# Swapping residues in a nanobody against StAR-related lipid transfer protein 6

A phenylalanine, bulky and aromatic among small neighbours, sits in a loop of human StAR-related lipid transfer protein 6, the target here. Every structure and outcome below is computed rather than measured in an assay.

Target: MDFKAIAQQTAQEVLGYNRDTSGWKVVKTSKKITVSSKASRKFHGNLYRVEGIIPESPAKLSDFLYQTGDRITWDKSLQVYNMVHRIDSDTFICHTITQSFAVGSISPRDFIDLVYIKRYEGNMNIISSKSVDFPEYPPSSNYIRGYNHPCGFVCSPMEENPAYSKLVMFVQTEMRGKLSPSIIEKTMPSNLVNFILNAKDGIKAHRTPSRRGFHHNSHS

Starting nanobody: ELQLVESGGGLVQAGGSLTVSCAASGFSRNISEQGWSRQAPGKERELVAAIIGDDITFYADTVKGRFTISRDNAKNTLYLQMNSLKPEDTAMYYCAADVIDDGHGGSRFYIYWGQGTQVTVSG

Backbone model:
């Protein structure tokens, strides 16, 4: 399995989603966060686009989203987030386990995802992901193994203030198991708004950690 | 901590109506989703109705058109109006709430359950 080739292809698919302006239907706008969707070309379900402004530079935001050590402290949708294999400095495989959702009706899923970060011209940084087969982490009876089709984050400068980021997130998750599409369609937009709000809170908390060691921003 | 107390269950004749209520106290902010689940003897718990996000409602196919979920935010009370009841609706009805714990290190999604209220539909 050539994970690097898969990662590079996945990044190109996410770039394609970011450039595609056609067919998106707004399904929720809340707290200046916009969720749009259209039918997925990968599975019977939706591709979601979530957009919001984060008061942090694209480089710092993308590094924050790529870093694994703090993910569980701010991403309230997850029980578990573990890097299980590192391929190189820009590429790893993670195992995630979600919380239950929809008042217990969507039981936890687990995922084995290839994650890749790439920097582009114009201070645009992309973190892309896709589920992969990884024999060391086969499906277990404890969780329904879900599948993430190409997805990720696009971090780019905000037009009016390039020190801030426009964050666009693409989500294309096949939950599997016996679920009504209706419950997923009703729950996903709010969960995606909450993800952006939690990421915003998380990066804010990251800037004001314990003050014991780091407190200057440009001192040489 | 959040506490959920159901009331309004009882015995009702088939075709009849009943409202069950769920009062929330010991408030924790950021209730994200609320709903009603039921468990019949020998069966697994199933979601019956939910309020998702601000105003989006979900109903199981077996109750659509007969049951109505609503919330009184001033009283912190969730309701389930059940009409055209059938013997198959006989179950213990549980109130549930998804709560995001804010302000503590380490994020947690907590689901809180009430103790349940029995609904029995005869005939």
């Amino acid at each position: 399995m050539d994970f690097k080739a898969i990662a590079q292809q996945t990044a190109q698919e996410v770039l394609g989603y970011n450039r595609d302006t056609s067919g998106w239907k707004v399904v929720k706008t809340s707290k200046k966060i916009t969720v749009s969707s259209k039918a997925s070309r990968k599975f019977h379900g939706n591709l979601y686009r979530v957009e919001g402004i984060i008061p942090e530079s694209p480089a710092k935001l993308s590094d924050f989203l790529y870093q694994t050590g703090d993910r569980i402290t701010w991403d309230k949708s997850l029980q578990v987030y573990n890097m299980v294999h590192r391929i190189d400095s820009d590429t790893f495989i993670c195992h995630t386990i979600t919380q239950s959702f929809a008042v217990g009706s969507i039981s936890p899923r687990d995922f084995i995802d290839l994650v890749y970060i790439k920097r582009y011209e114009g201070n645009m940084n992309i973190i892309s992901s896709k589920s992969v087969d990884f024999p060391e982490y086969p499906p277990s009876s404890n969780y329904i193994r879900g599948y993430n089709h190409p997805c990720g984050f696009v971090c780019s400068p905000m037009e009016e203030n390039p020190a801030y980021s426009k964050l666009v997130m693409f989500v294309q998750t096949e939950m599997r198991g016996k679920l009504s599409p209706s419950i997923i369609e009703k729950t996903m937009p709010s969960n995606l708004v909450n993800f952006i709000l939690n990421a915003k809170d998380g990066i804010k908390a990251h800037r004001t950690p314990s003050r014991r060691g780091f407190h200057h921003n440009s001192h040489s | 901590e959040l506490q959920l107390v159901e009331s309004g269950g009882g015995l009702v004749q088939a075709g009849g109506s009943l409202t069950v209520s769920c009062a929330a106290s010991g408030f924790s902010r950021n209730i994200s989703e609320q709903g009603w689940s039921r468990q019949a003897p020998g069966k697994e718990r199933e979601l019956v109705a939910a309020i998702i996000g601000d105003d989006i409602t979900f109903y199981a196919d077996t109750v659509k058109g007969r049951f109505t979920i609503s919330r009184d935010n001033a009283k912190n009370t969730l309701y389930l109006q059940m009409n055209s009841l059938k013997p198959e609706d006989t179950a213990m009805y549980y109130c549930a709430a998804d709560v995001i714990d804010d302000g503590h290190g380490g994020s947690r999604f907590y689901i809180y359950w009430g103790q349940g209220t029995q609904v029995t539909v005869s005939g």

Numbering is sequential along each chain, not by an antibody scheme. Each design alters the parent sequence, meaning the best binder so far, and is compared with it.

## G to L at position 53

This swap probably makes a worse binder. Leucine adds a hydrophobic side chain to CDR2, the second binding loop, but neither version docks convincingly, so contacts cannot explain the result.

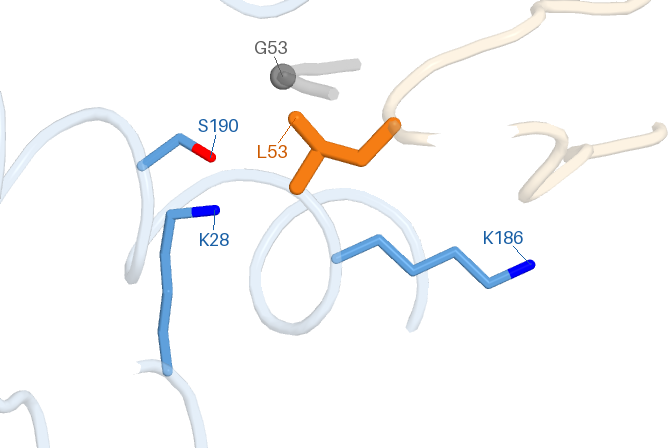
G to L at position 53 with target K28, K186 and S190, showing the old residue in gray, the new in orange and the target's in blue. These views use one predicted model apiece and draw its polar contacts as dashes; some don't hold up in repeat predictions, and the text doesn't count them.

## G to S at position 53, A to W at 96, R to S at 108

Put simply, these swaps are predicted to make the binder stick less tightly. With CDR2 and CDR3 both altered, it still has no reliable placement from which to read a cause.

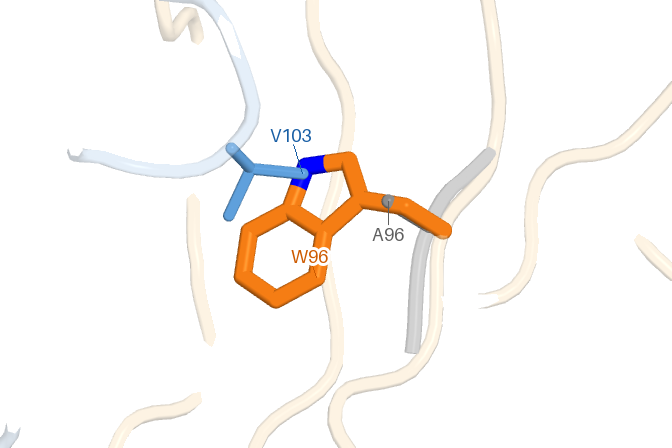
A to W at position 96 with target V103, the old binder overlaid on the new pose.

## E to A at position 33, G to I at 53, F to I at 109

Should the binder carry these swaps, its predicted affinity rises sharply, and a definite interface appears. In CDR1, A33 grazes target V103. I53 rests against target helix residues T187, S190 and N191, while I109 in CDR3 packs against target Q99 and hydrogen-bonds to it through the backbone.

Removing a charge near a valine and adding hydrophobic packing may both help, though no swap can be credited alone. This design becomes the parent sequence.

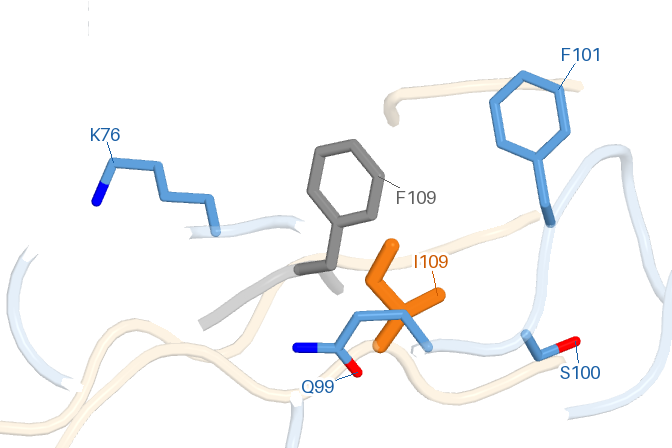
F to I at position 109 with target K76, Q99, S100 and F101.

## S to F at position 107

With this CDR3 swap, modelled affinity rises. Serine's hydrogen bond to target K76 gives way to packing against target W74 and K76, while the backbone bond to target Q99 remains. The ring plausibly gains more by covering nonpolar surface than the hydroxyl gains by bonding. F107 is carried forward.

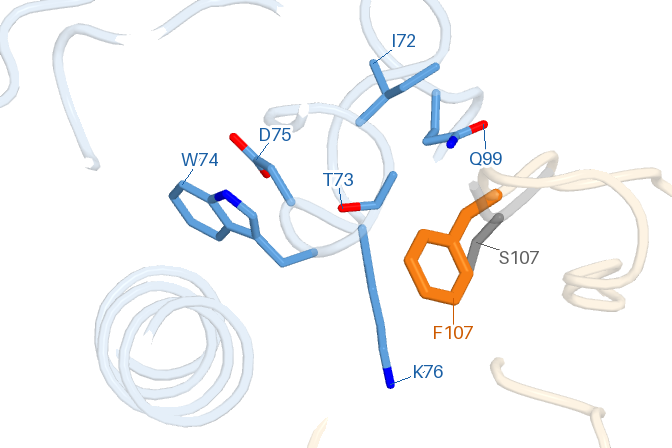
S to F at position 107 with target W74, K76 and Q99.

## D to W at position 98

Owing to this CDR3 swap, the predicted complex weakens greatly. D98 hydrogen-bonds to the backbone of target A102 and V103 and packs against that valine. Tryptophan cannot accept those bonds and may be too large, which could explain why the binder no longer settles into place. The swap is dropped.

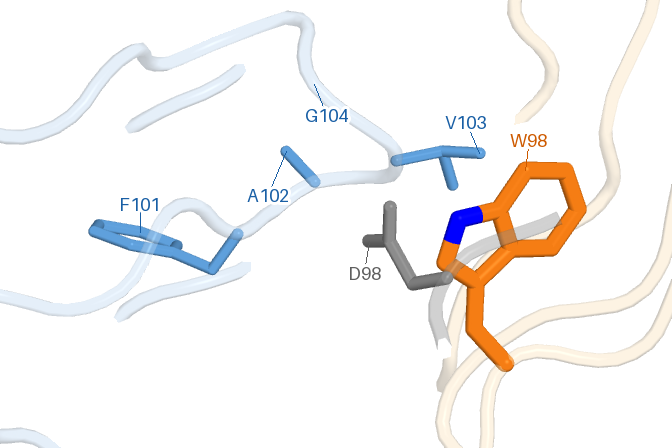
D to W at position 98 with target F101 through G104.

## I to L at position 53, D to G at 54, I to V at 56

With these CDR2 swaps, the binder likely ranks below the parent sequence in predicted binding. Glycine gives up D54's salt bridge to target K28 and hydrogen bond to target S190. L53 loses target T187, while V56 still meets target K186. The missing acid is a plausible cause, but is not isolated.

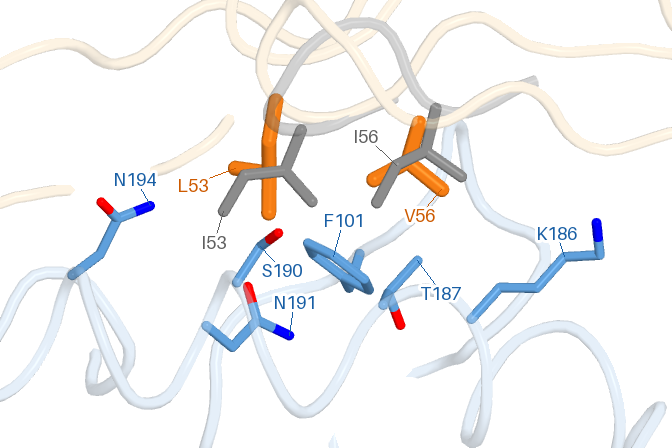
I to L at position 53 and I to V at 56 with target K186, T187, S190 and N191.

## I to D at position 56

This swap probably gives a worse binder. Aspartate trades packing against target K186 for a salt bridge to target K28 and a hydrogen bond to target S190. Nearby, I53 gains a backbone bond to that serine but leaves target T187 and N191. Here the new polar contacts apparently fail to repay the lost packing.

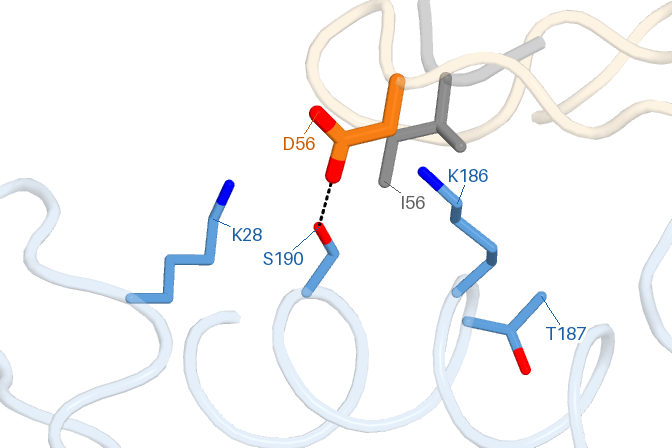
I to D at position 56 with target K28, K186, T187 and S190.

## G to I at position 35, T to W at 57, A to L at 96

In short, this design is expected to stick far less tightly. In the parent sequence, G35 in CDR1 brushes target V103, A96 packs against it, and T57 in CDR2 brushes target K186. Enlarging all three leaves no dependable pose, perhaps because the valine is crowded out.

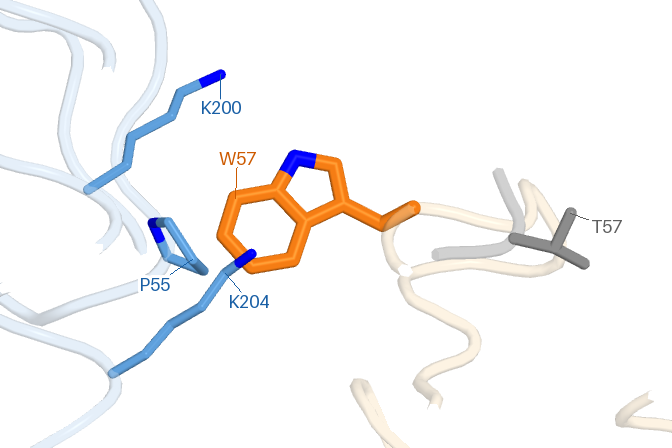
T to W at position 57 with target P55, K200 and K204, the old binder overlaid on the new pose.

## I to W at position 52, T to D at 57, D to T at 98

Should the binder take these swaps, its computed affinity falls. D57 gains a salt bridge and backbone bond to target K186. However, W52 in CDR2 loses target F101, neighbouring I53 loses its helix packing, and T98 touches target V103 without aspartate's hydrogen bonds. These losses seem to outweigh the new charge pair.

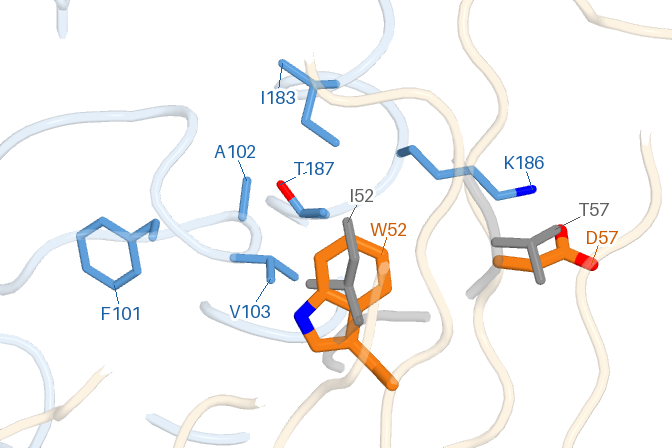
I to W at position 52 and T to D at 57 with target F101, A102, K186 and T187.

## D to M at position 98, F to S at 107, I to H at 109

With these swaps, predicted affinity falls steeply, and the docking becomes uncertain. Methionine cannot reproduce D98's bonds to the target loop, serine undoes the favourable F107 swap, and histidine replaces the isoleucine against target Q99. Disturbing these CDR3 contacts together is probably too much.

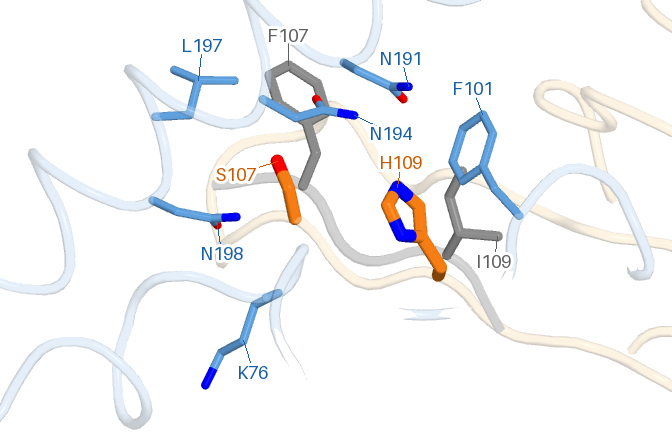
F to S at position 107 and I to H at 109 with target K76, F101 and N194, the old binder overlaid on the new pose.

## I to L at position 52, D to G at 54, I to D at 56

After these swaps, the modelled complex is about as stable as before. D56 takes over D54's bonds to target K28 and S190, suggesting that the acid can serve from either position. L52 keeps target A102 and exchanges target F101 and T187 for K186. The parent sequence is retained.

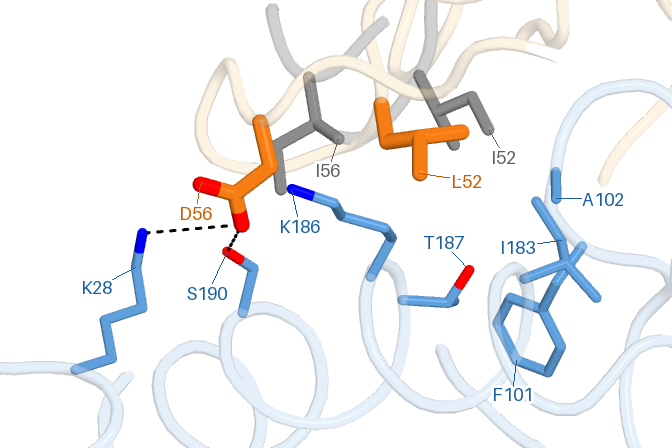
I to L at position 52 and I to D at 56 with target K28, A102, K186 and S190.

## I to L at position 52, T to L at 57, D to R at 102

With these swaps, the binder is predicted to rank above the parent sequence. L52 keeps target A102 and T187 but loses target F101. L57 forms a backbone hydrogen bond to target K186, and I56 now reaches target T187. Binder position 102, in CDR3, makes no lasting contact before or after, and F107 loses target W74.

CDR2 may sit better along the helix, although the contributions cannot be separated. All three swaps are carried forward.

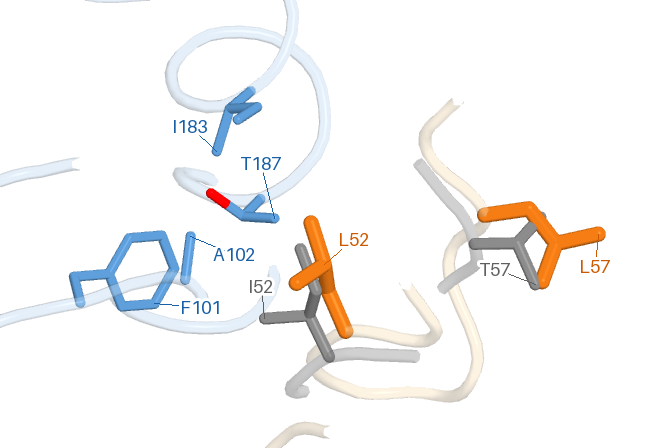
I to L at position 52 and T to L at 57 with target F101, A102, I183 and T187.

## N to S at position 30, I to D at 56, F to Y at 58

This is probably a neutral change. Position 30 in CDR1 has no stable contact either way. Y58 in CDR2 keeps target I183 and exchanges target S180 for S182 and K186. D56 again bonds to target K28 and S190 as CDR2 loses packing against target T187. The accompanying swaps or the newer parent sequence may offset aspartate's earlier cost. None is kept.

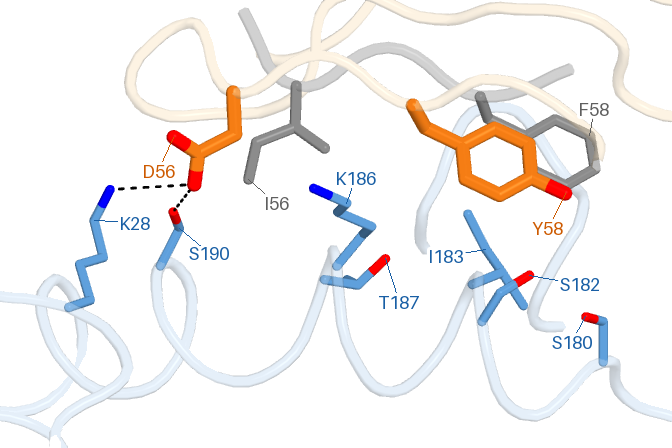
F to Y at position 58 and I to D at 56 with target K28, I183, K186 and S190.

## I to S at position 53, A to I at 96, I to N at 109

Put simply, the binder is predicted to hold less tightly. N109 adds hydrogen bonds to target S100 while keeping its contacts with target Q99, and I96 still meets target V103. S53, however, only skims target S190 and N194. Lost helix packing may outweigh the added bonds.

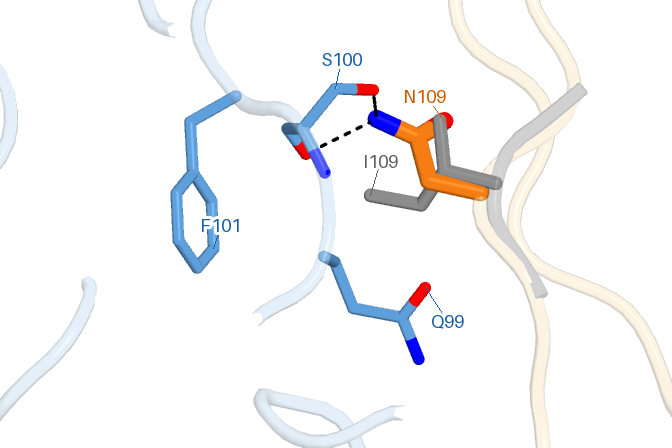
I to N at position 109 with target Q99, S100 and F101.

## I to P at position 53, D to G at 54, I to D at 56

Should the binder carry these swaps, its expected affinity holds steady. P53 replaces isoleucine's packing with a backbone bond to target S190, and D56 inherits D54's bonds to target K28 and S190. This looks like an alternative fit to the same helix, and the parent sequence stays.

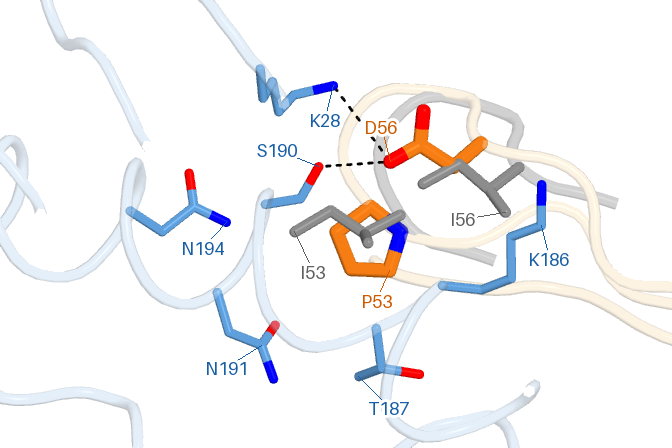
I to P at position 53 and I to D at 56 with target K28, T187, S190 and N191.

## What this target wants from a binder

The best design, predicted to bind far better than the start, carries the new residues A33, L52, I53, L57, R102, F107 and I109.

Final nanobody: ELQLVESGGGLVQAGGSLTVSCAASGFSRNISAQGWSRQAPGKERELVAAILIDDILFYADTVKGRFTISRDNAKNTLYLQMNSLKPEDTAMYYCAADVIDRGHGGFRIYIYWGQGTQVTVSG

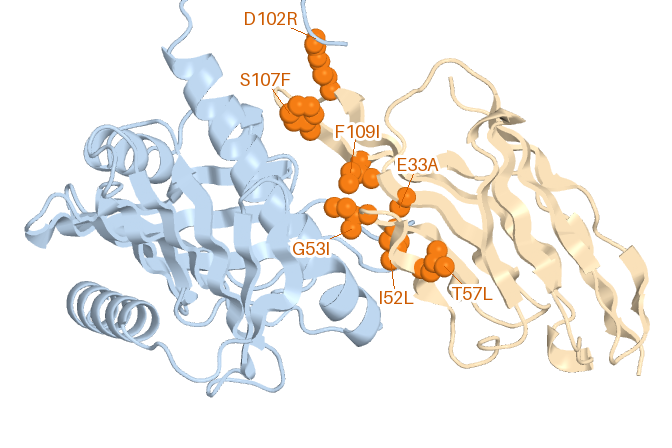
The final complex, with the target pale blue, the binder pale orange and side chains that differ from the start as orange spheres.

Along the target helix, the predictions favor hydrophobic CDR2 side chains, namely L52, I53, I56 and F58, with a backbone bond from L57. They also favor an acid facing target K28 and S190. D54 supplies it, although D56 does about as well in designs with G54.

Around target V103, they favor small A33, G35 and A96, with framework L47 packing alongside and D98 bonding to the target backbone. Every design replacing D98 fares worse. Further along CDR3, they favor aromatic F107 against target K76, while R108 meets target Q79 and the backbones of F107 and I109 hold target Q99.

The predictions argue against adding bulk around the target's valine, or giving up packing merely to add polar bonds, a trade that at best breaks even here.